User: Part of this site on SH3 domain-binding glutamic acid-rich-like protein is a loop of small, mostly polar residues, flanked by helices bearing arginines. How can a minibinder grip a surface with so little hydrophobic bulk?

Target: MAGLRVYSTSVTGSREIKSQQSEVTRILDGKRIKYELVDISQDNALREEMRAKAGNPKAIPPQIFNGDHYCGDYELFVEAVERDTLQEFLKLS

Starting binder: SPEEEAKKRALELIKEANKIILSEDYKEKDGDRMFEKILREAKKNPHLVKALREMIEQYLEIATDKDFIKMLRKLLKEVKKLEKQQ

Modelled complex:
Amino acid sequence: MAGLRVYSTSVTGSREIKSQQSEVTRILDGKRIKYELVDISQDNALREEMRAKAGNPKAIPPQIFNGDHYCGDYELFVEAVERDTLQEFLKLS
Amino acid sequence: SPEEEAKKRALELIKEANKIILSEDYKEKDGDRMFEKILREAKKNPHLVKALREMIEQYLEIATDKDFIKMLRKLLKEVKKLEKQQ
Repeated sequence: MAGLRVYSTSVTGSREIKSQQSEVTRILDGKRIKYELVDISQDNALREEMRAKAGNPKAIPPQIFNGDHYCGDYELFVEAVERDTLQEFLKLS
Repeated sequence: SPEEEAKKRALELIKEANKIILSEDYKEKDGDRMFEKILREAKKNPHLVKALREMIEQYLEIATDKDFIKMLRKLLKEVKKLEKQQ
């Protein structure tokens, strides 16, 4: 079974992206949901991988996947939290 | 290799600059101090000059914060000068 991955960047270049990445990880940590954090600043190939898997050449972190399934971006994540549908959003179960 | 070590160092420096400039308590003097630190290291290591130029050019394509962009552009100008002197 593939696990959750959150694509992020250590070089955000944006206060909004910094805040969004922190909120995603904070919520996942608070709910004790395990995930792997992938830092795209380490390698340009990781950024291209994230964009290809998301099907969006302009995708920016955070981007959330469960194995090969694209779960969504920050806005969809927050919406899932607000609607109490996070388990469905993350394809858990 | 000296090239790979310089790339790692460039990333560390740019990560530090990003953290300082995007902090809630950011002060211009801290940005100036970080700028001078990067230049001092670059003057001592030609591999770092090249790594910084390439990395700064990449991040200028995606950065949206005006203070971060300003620092990156200022750094790029100085790093290009250092490359000419080598």

Model: It has to combine packing with polar contacts. The starting binder surrounds target V11 with nonpolar side chains, hydrogen-bonds to the backbone of target G13 and forms a salt bridge with target R15. All structures and outcomes here are computed predictions, not measurements.

User: Binder loop residue A63 rests against target G13. What does A63F do?

Model: The modelled interface deteriorates, so the start remains the working design. The mutant has no reliable placement, which suggests too little room for a ring beside the target backbone.

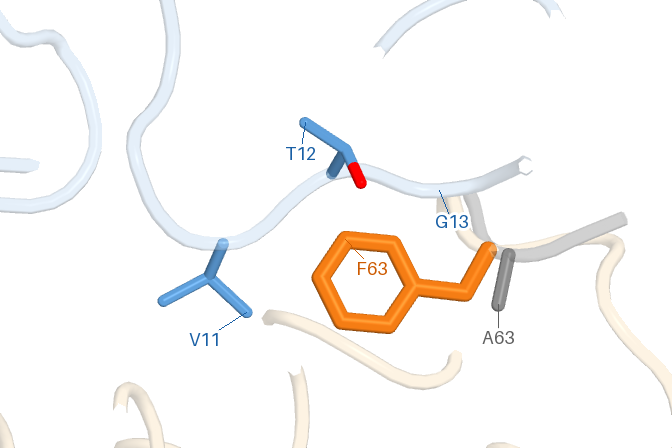
A63F near target V11, T12 and G13, with the old side chain gray, the new one orange and target residues blue. Only one of the repeated predictions is pictured each time, with dashes for its possible hydrogen bonds; some don't hold up in repeat predictions, and the text doesn't count them.

User: In binder helix 1, L22 lies against target G13, S14 and R15. How does L22K fare?

Model: Predicted binding is reduced, and the binding geometry becomes uncertain. Lysine may pack less well than leucine while bringing positive charge near target R15.

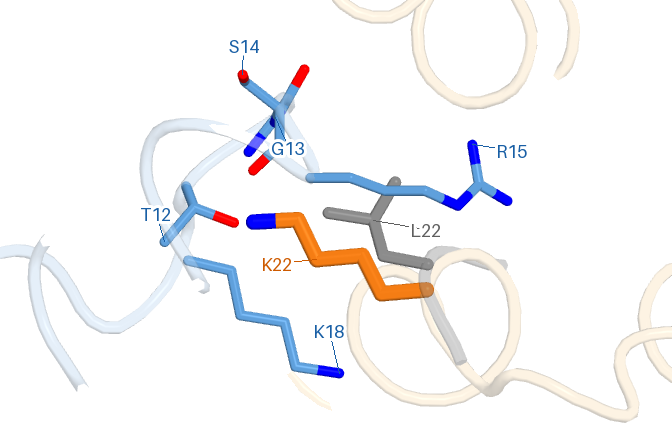
L22K laid onto the earlier design's pose, beside target G13, S14, R15 and K18.

User: On the same helix, N18 touches target V11 and hydrogen-bonds to the backbone of target S10 and G13. What about N18S?

Model: It is computed to be unfavorable, with no dependable pose. Serine is polar too, but probably too short to reach the same partners.

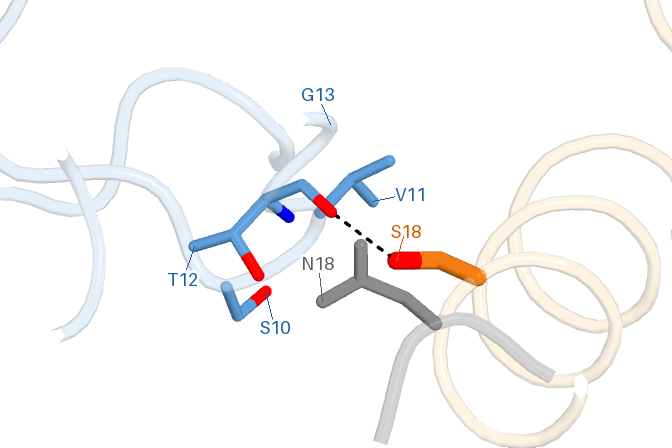
N18S beside target S10 through G13.

User: Binder loop residue D65 pairs its backbone with target G13 and its charge with target R15. And D65Q?

Model: This edit is predicted to destabilize the complex. Its contacts are unresolved, but a neutral amide cannot keep the salt bridge, a likely cost.

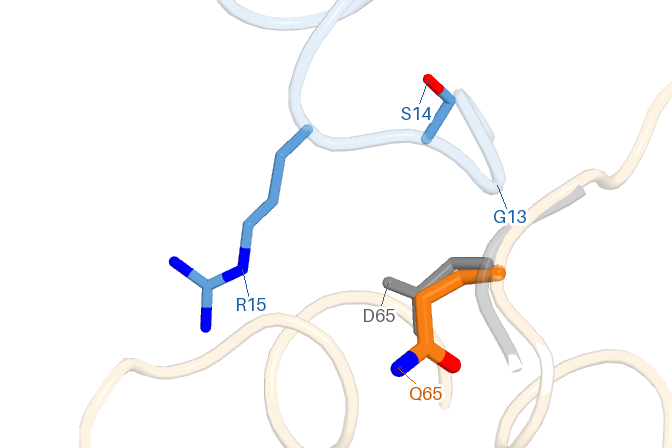
D65Q beside target G13, S14 and R15.

User: What if L22S replaces the leucine covering target G13 through R15?

Model: Predicted binding is reduced, and no clear arrangement emerges. Serine presumably offers too little nonpolar surface to cover that stretch.

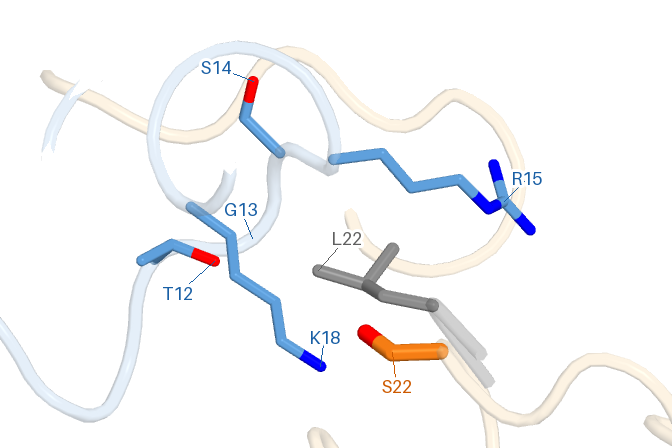
L22S near target T12 through R15.

User: Take N18D+T64I. Binder N18 engages target S10, V11 and G13, while T64, in the binder's loop, bonds backbone to backbone with that glycine.

Model: Predicted binding is essentially unchanged, and neither edit is kept. Binder D18 touches target V11 and hydrogen-bonds to the T12 side chain and the T12 and G13 backbone. Binder I64 retains its backbone bond. Aspartate's similar shape may preserve the fit, though the two edits could offset each other.

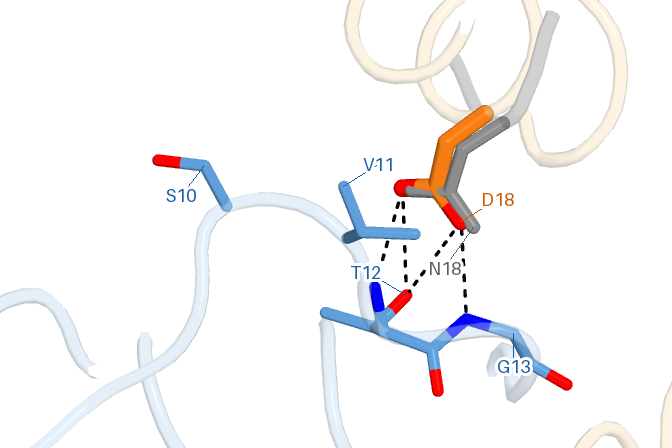
N18D beside target S10 through G13.

User: The backbone of I21, in binder helix 1, hydrogen-bonds to target R15. What follows from I21Q?

Model: The modelled interface deteriorates, leaving the binder's position uncertain. The original contact does not explain this, since glutamine has the same backbone.

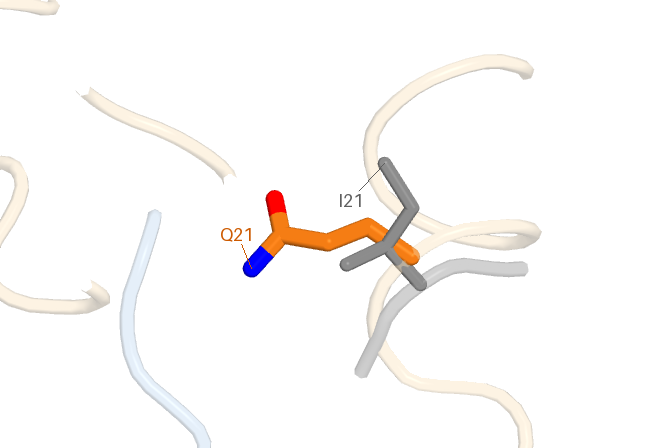
I21Q, with no target residue close enough to be drawn.

User: I14, also in helix 1, sits against target V11. How about I14L?

Model: Predicted binding is greatly improved, and this mutant becomes the working design. Binder L14 only grazes target V11, and binder N18 loses its bond to target S10, so the contacts do not account for the gain. Leucine's greater helix propensity might contribute.

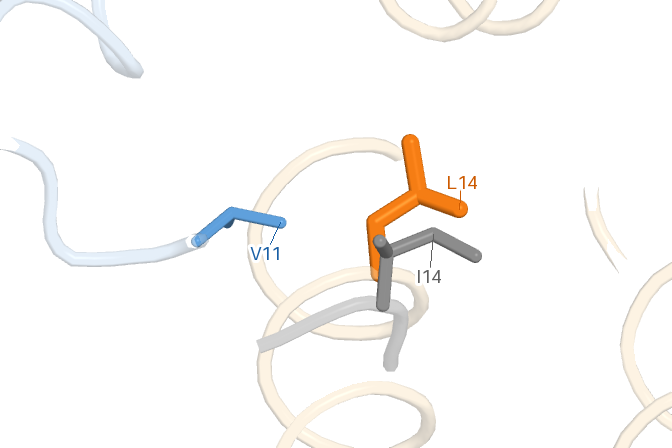
I14L beside target V11.

User: Binder N18 now touches target V11 and bonds to the G13 backbone. What happens with N18F?

Model: It is computed to be strongly unfavorable, with no trustworthy placement. A phenyl ring cannot supply that hydrogen bond and probably crowds the loop.

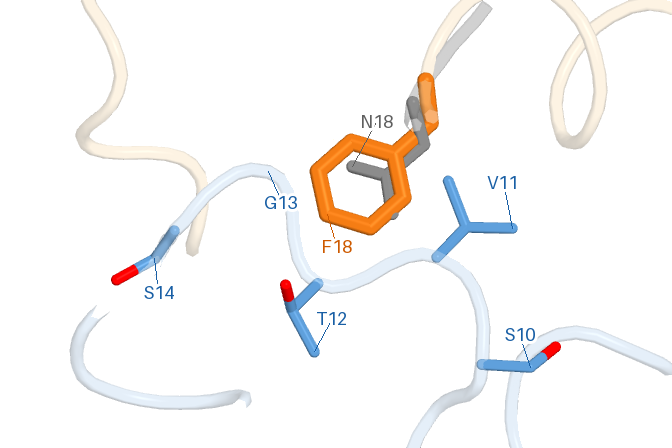
N18F near target S10 through S14.

User: In binder helix 3, Q58 hydrogen-bonds to target N44 and leans on both N44 and R47. What does Q58E do?

Model: Predicted binding is reduced. Binder E58 still touches both, bonding to the backbone of target N44 and, through its own backbone, to target R47. No salt bridge appears, so the charge may be partly buried without compensation.

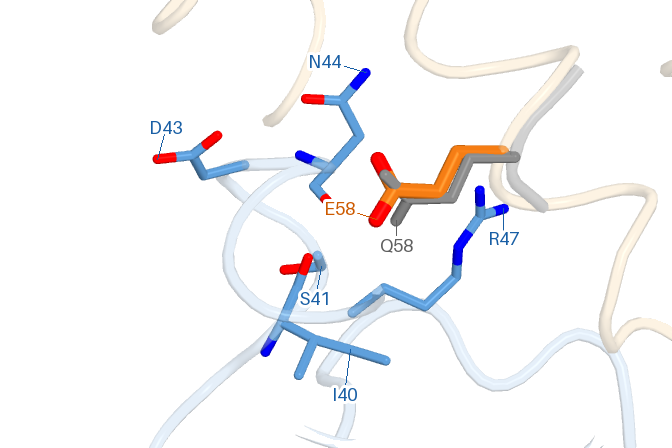
Q58E near target D43, N44 and R47.

User: And A63L, at the binder alanine that meets target G13?

Model: The modelled interface deteriorates sharply, and the mutant finds no settled pose. Together with A63F, this suggests a space that admits only a small side chain.

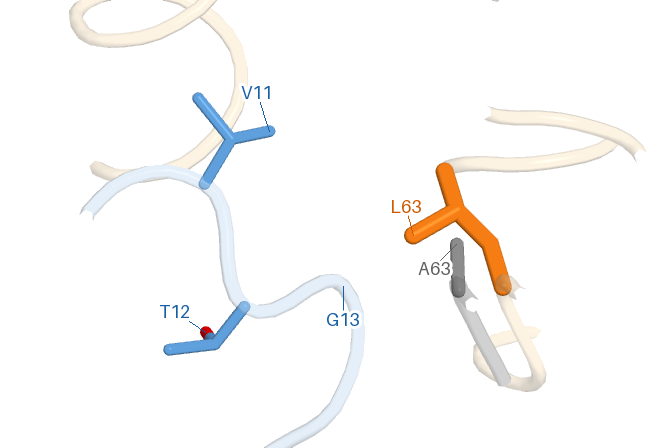
A63L beside target V11, T12 and G13.

User: In binder helix 1, L11 contacts target S41 and Q42, and N18 contacts target V11 and G13. How does L11S+N18H compare?

Model: The pair is predicted to destabilize the complex severely, and its contacts cannot be assigned. Serine may give up packing and histidine may crowd the loop, but neither effect is isolated.

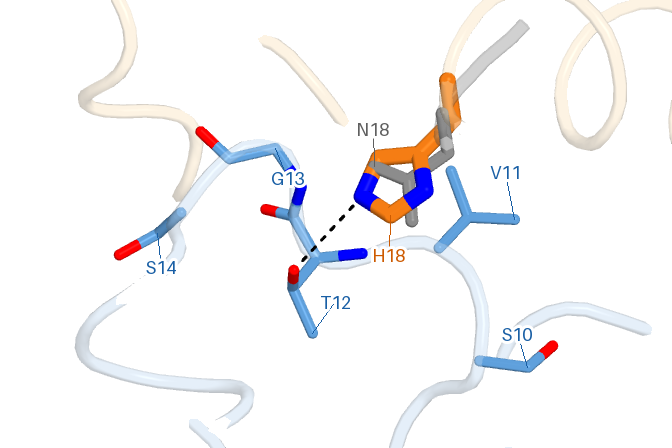
N18H near target S10 through S14.

User: What about Q58N, shortening the binder amide that lies against target N44 and R47?

Model: The modelled interface improves, and the edit joins I14L in the working design. Binder N58 touches target N44 and hydrogen-bonds to R47. Binder E61 and I62 now nestle against that arginine; E61 loses its salt bridge to it but gains a backbone bond to target R51. Binder L11 leaves target S41 and Q42. The shorter amide may let helix 3 settle closer.

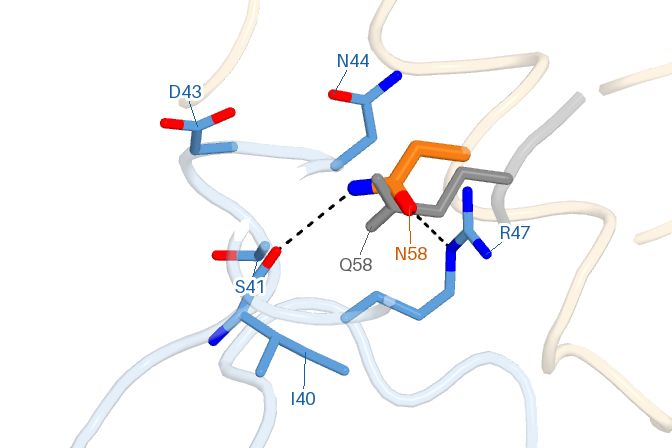
Q58N near target I40, N44 and R47.

User: Binder L22 covers target G13 through R15, and its backbone now bonds to that arginine. What of L22W?

Model: Predicted binding is greatly reduced, with no convincing bound arrangement. Tryptophan is probably too bulky, so hydrophobicity alone seems insufficient here.

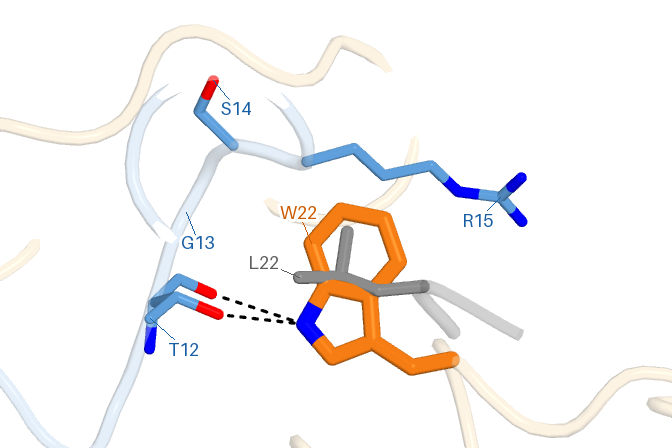
L22W beside target T12 through R15.

User: Y59, in binder helix 3, touches target V11 and S41 and bonds to the latter's backbone. Binder D65 holds target G13 and R15. What does Y59W+D65N give?

Model: This mutant is computed to be highly unfavorable and cannot be placed reliably. The larger ring, the lost charge beside target R15, or both could be responsible.

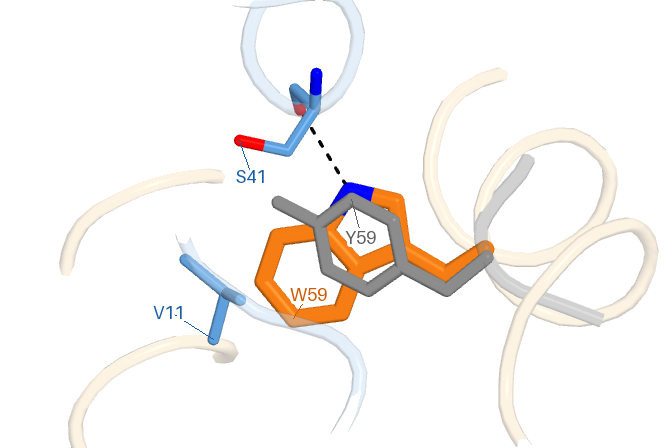
Y59W beside target V11 and S41.

User: And Y59V alone, replacing the tyrosine that spans target V11 and S41?

Model: It is predicted to stabilize the complex and enters the working design. Binder V59 keeps only the contact with target V11, but binder L11, L14 and K15 gain packing against target Q42, V11 and S10, respectively. Removing bulk may let helix 1 seat better.

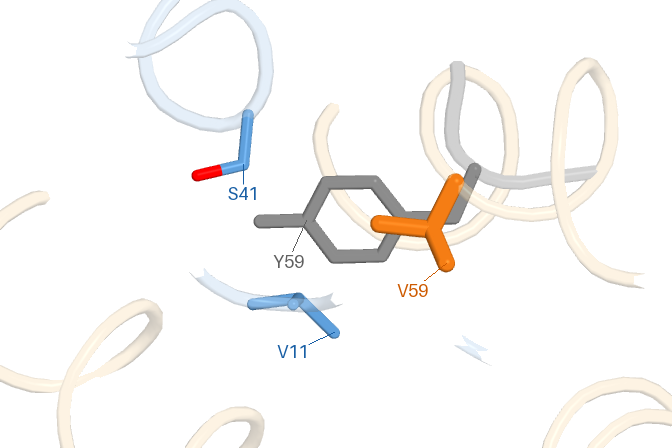
Y59V beside target V11 and S41.

User: Binder N58 now touches target N44 and hydrogen-bonds to target R47 and the I40 backbone. How does N58I fare?

Model: The modelled interface deteriorates markedly. Binder I58 lies against target S41, D43 and N44 without hydrogen bonds, while binder I62 shifts from target I40 and R47 to T9. This position appears to prefer a short, neutral side chain that can hydrogen-bond.

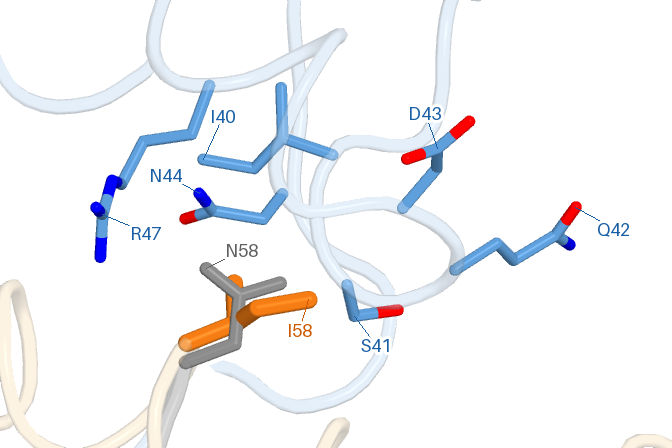
N58I near target I40 through N44, and R47.

User: What does L22Q do to the binder's contact with target G13, S14 and R15?

Model: Predicted binding is much reduced. Binder Q22 keeps its packing and backbone bond with target R15 and adds a hydrogen bond to target T12, while binder N58 gains one to target N44. These apparently cannot repay the lost packing on target G13 and S14.

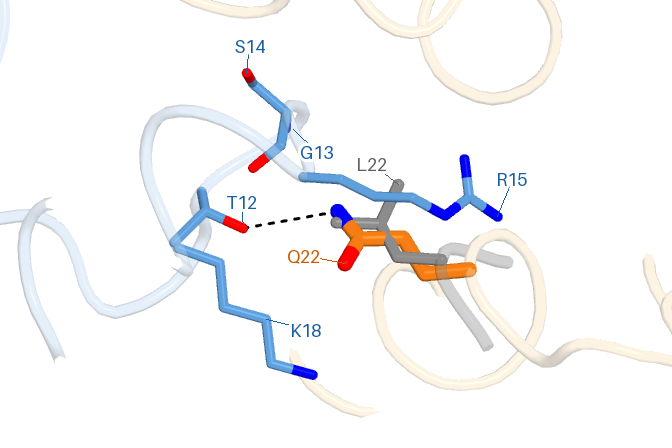
L22Q near target T12 through R15.

User: Binder K7, in helix 1, and L72, in helix 4, have no consistent contact with the target. What about K7R+L72F?

Model: Predicted binding is improved, and both edits are kept. Binder R7 hydrogen-bonds to the backbone of target Q42, and binder F72 reaches target V11. Both plausibly extend the interface, but their contributions cannot be separated.

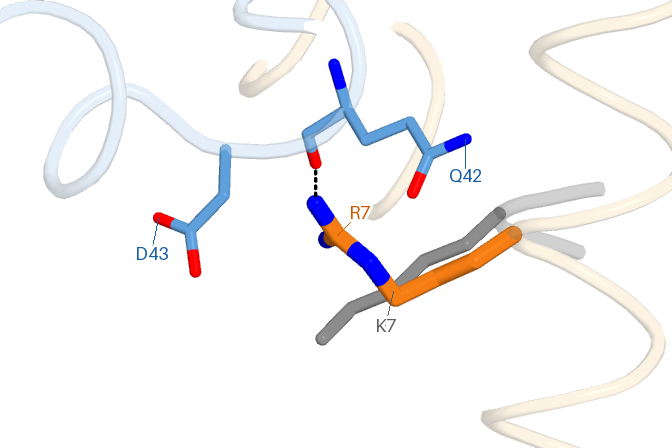
K7R beside target Q42 and D43.

User: Which design comes out best overall?

Model: The one carrying K7R+I14L+Q58N+Y59V+L72F. Its interface is modelled with confidence, and predicted binding is greatly improved over the start.

Final binder: SPEEEARKRALELLKEANKIILSEDYKEKDGDRMFEKILREAKKNPHLVKALREMIENVLEIATDKDFIKMFRKLLKEVKKLEKQQ

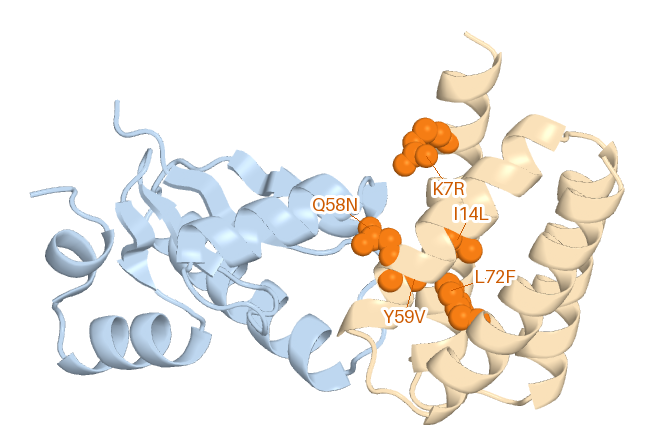
The whole final complex, with the target pale blue, the binder pale orange and side chains that differ from the start as orange spheres.

User: What does this target want from a binder?

Model: The predictions favor a nonpolar cluster around target V11, built from binder L14, V59, F68 and F72, with valine preferred over tyrosine at 59. Around target G13 they favor a close fit: a small A63, leucine at 22, an asparagine-sized hydrogen-bonding group at 18, and backbone bonds from binder positions 64 and 65.

At the flanks, they favor an acidic binder D65 facing target R15, and a short, neutral binder N58 linking target R47 with the backbone of target I40 and S41. Binder R7 and L11 meet target Q42, while binder I62 covers target T9, I60 and P61.

They disfavor bulk at binder position 63, rings or serine at 18, polar residues or tryptophan at 22, glutamine at 21, loss of the charge at 65, and glutamate or isoleucine at 58.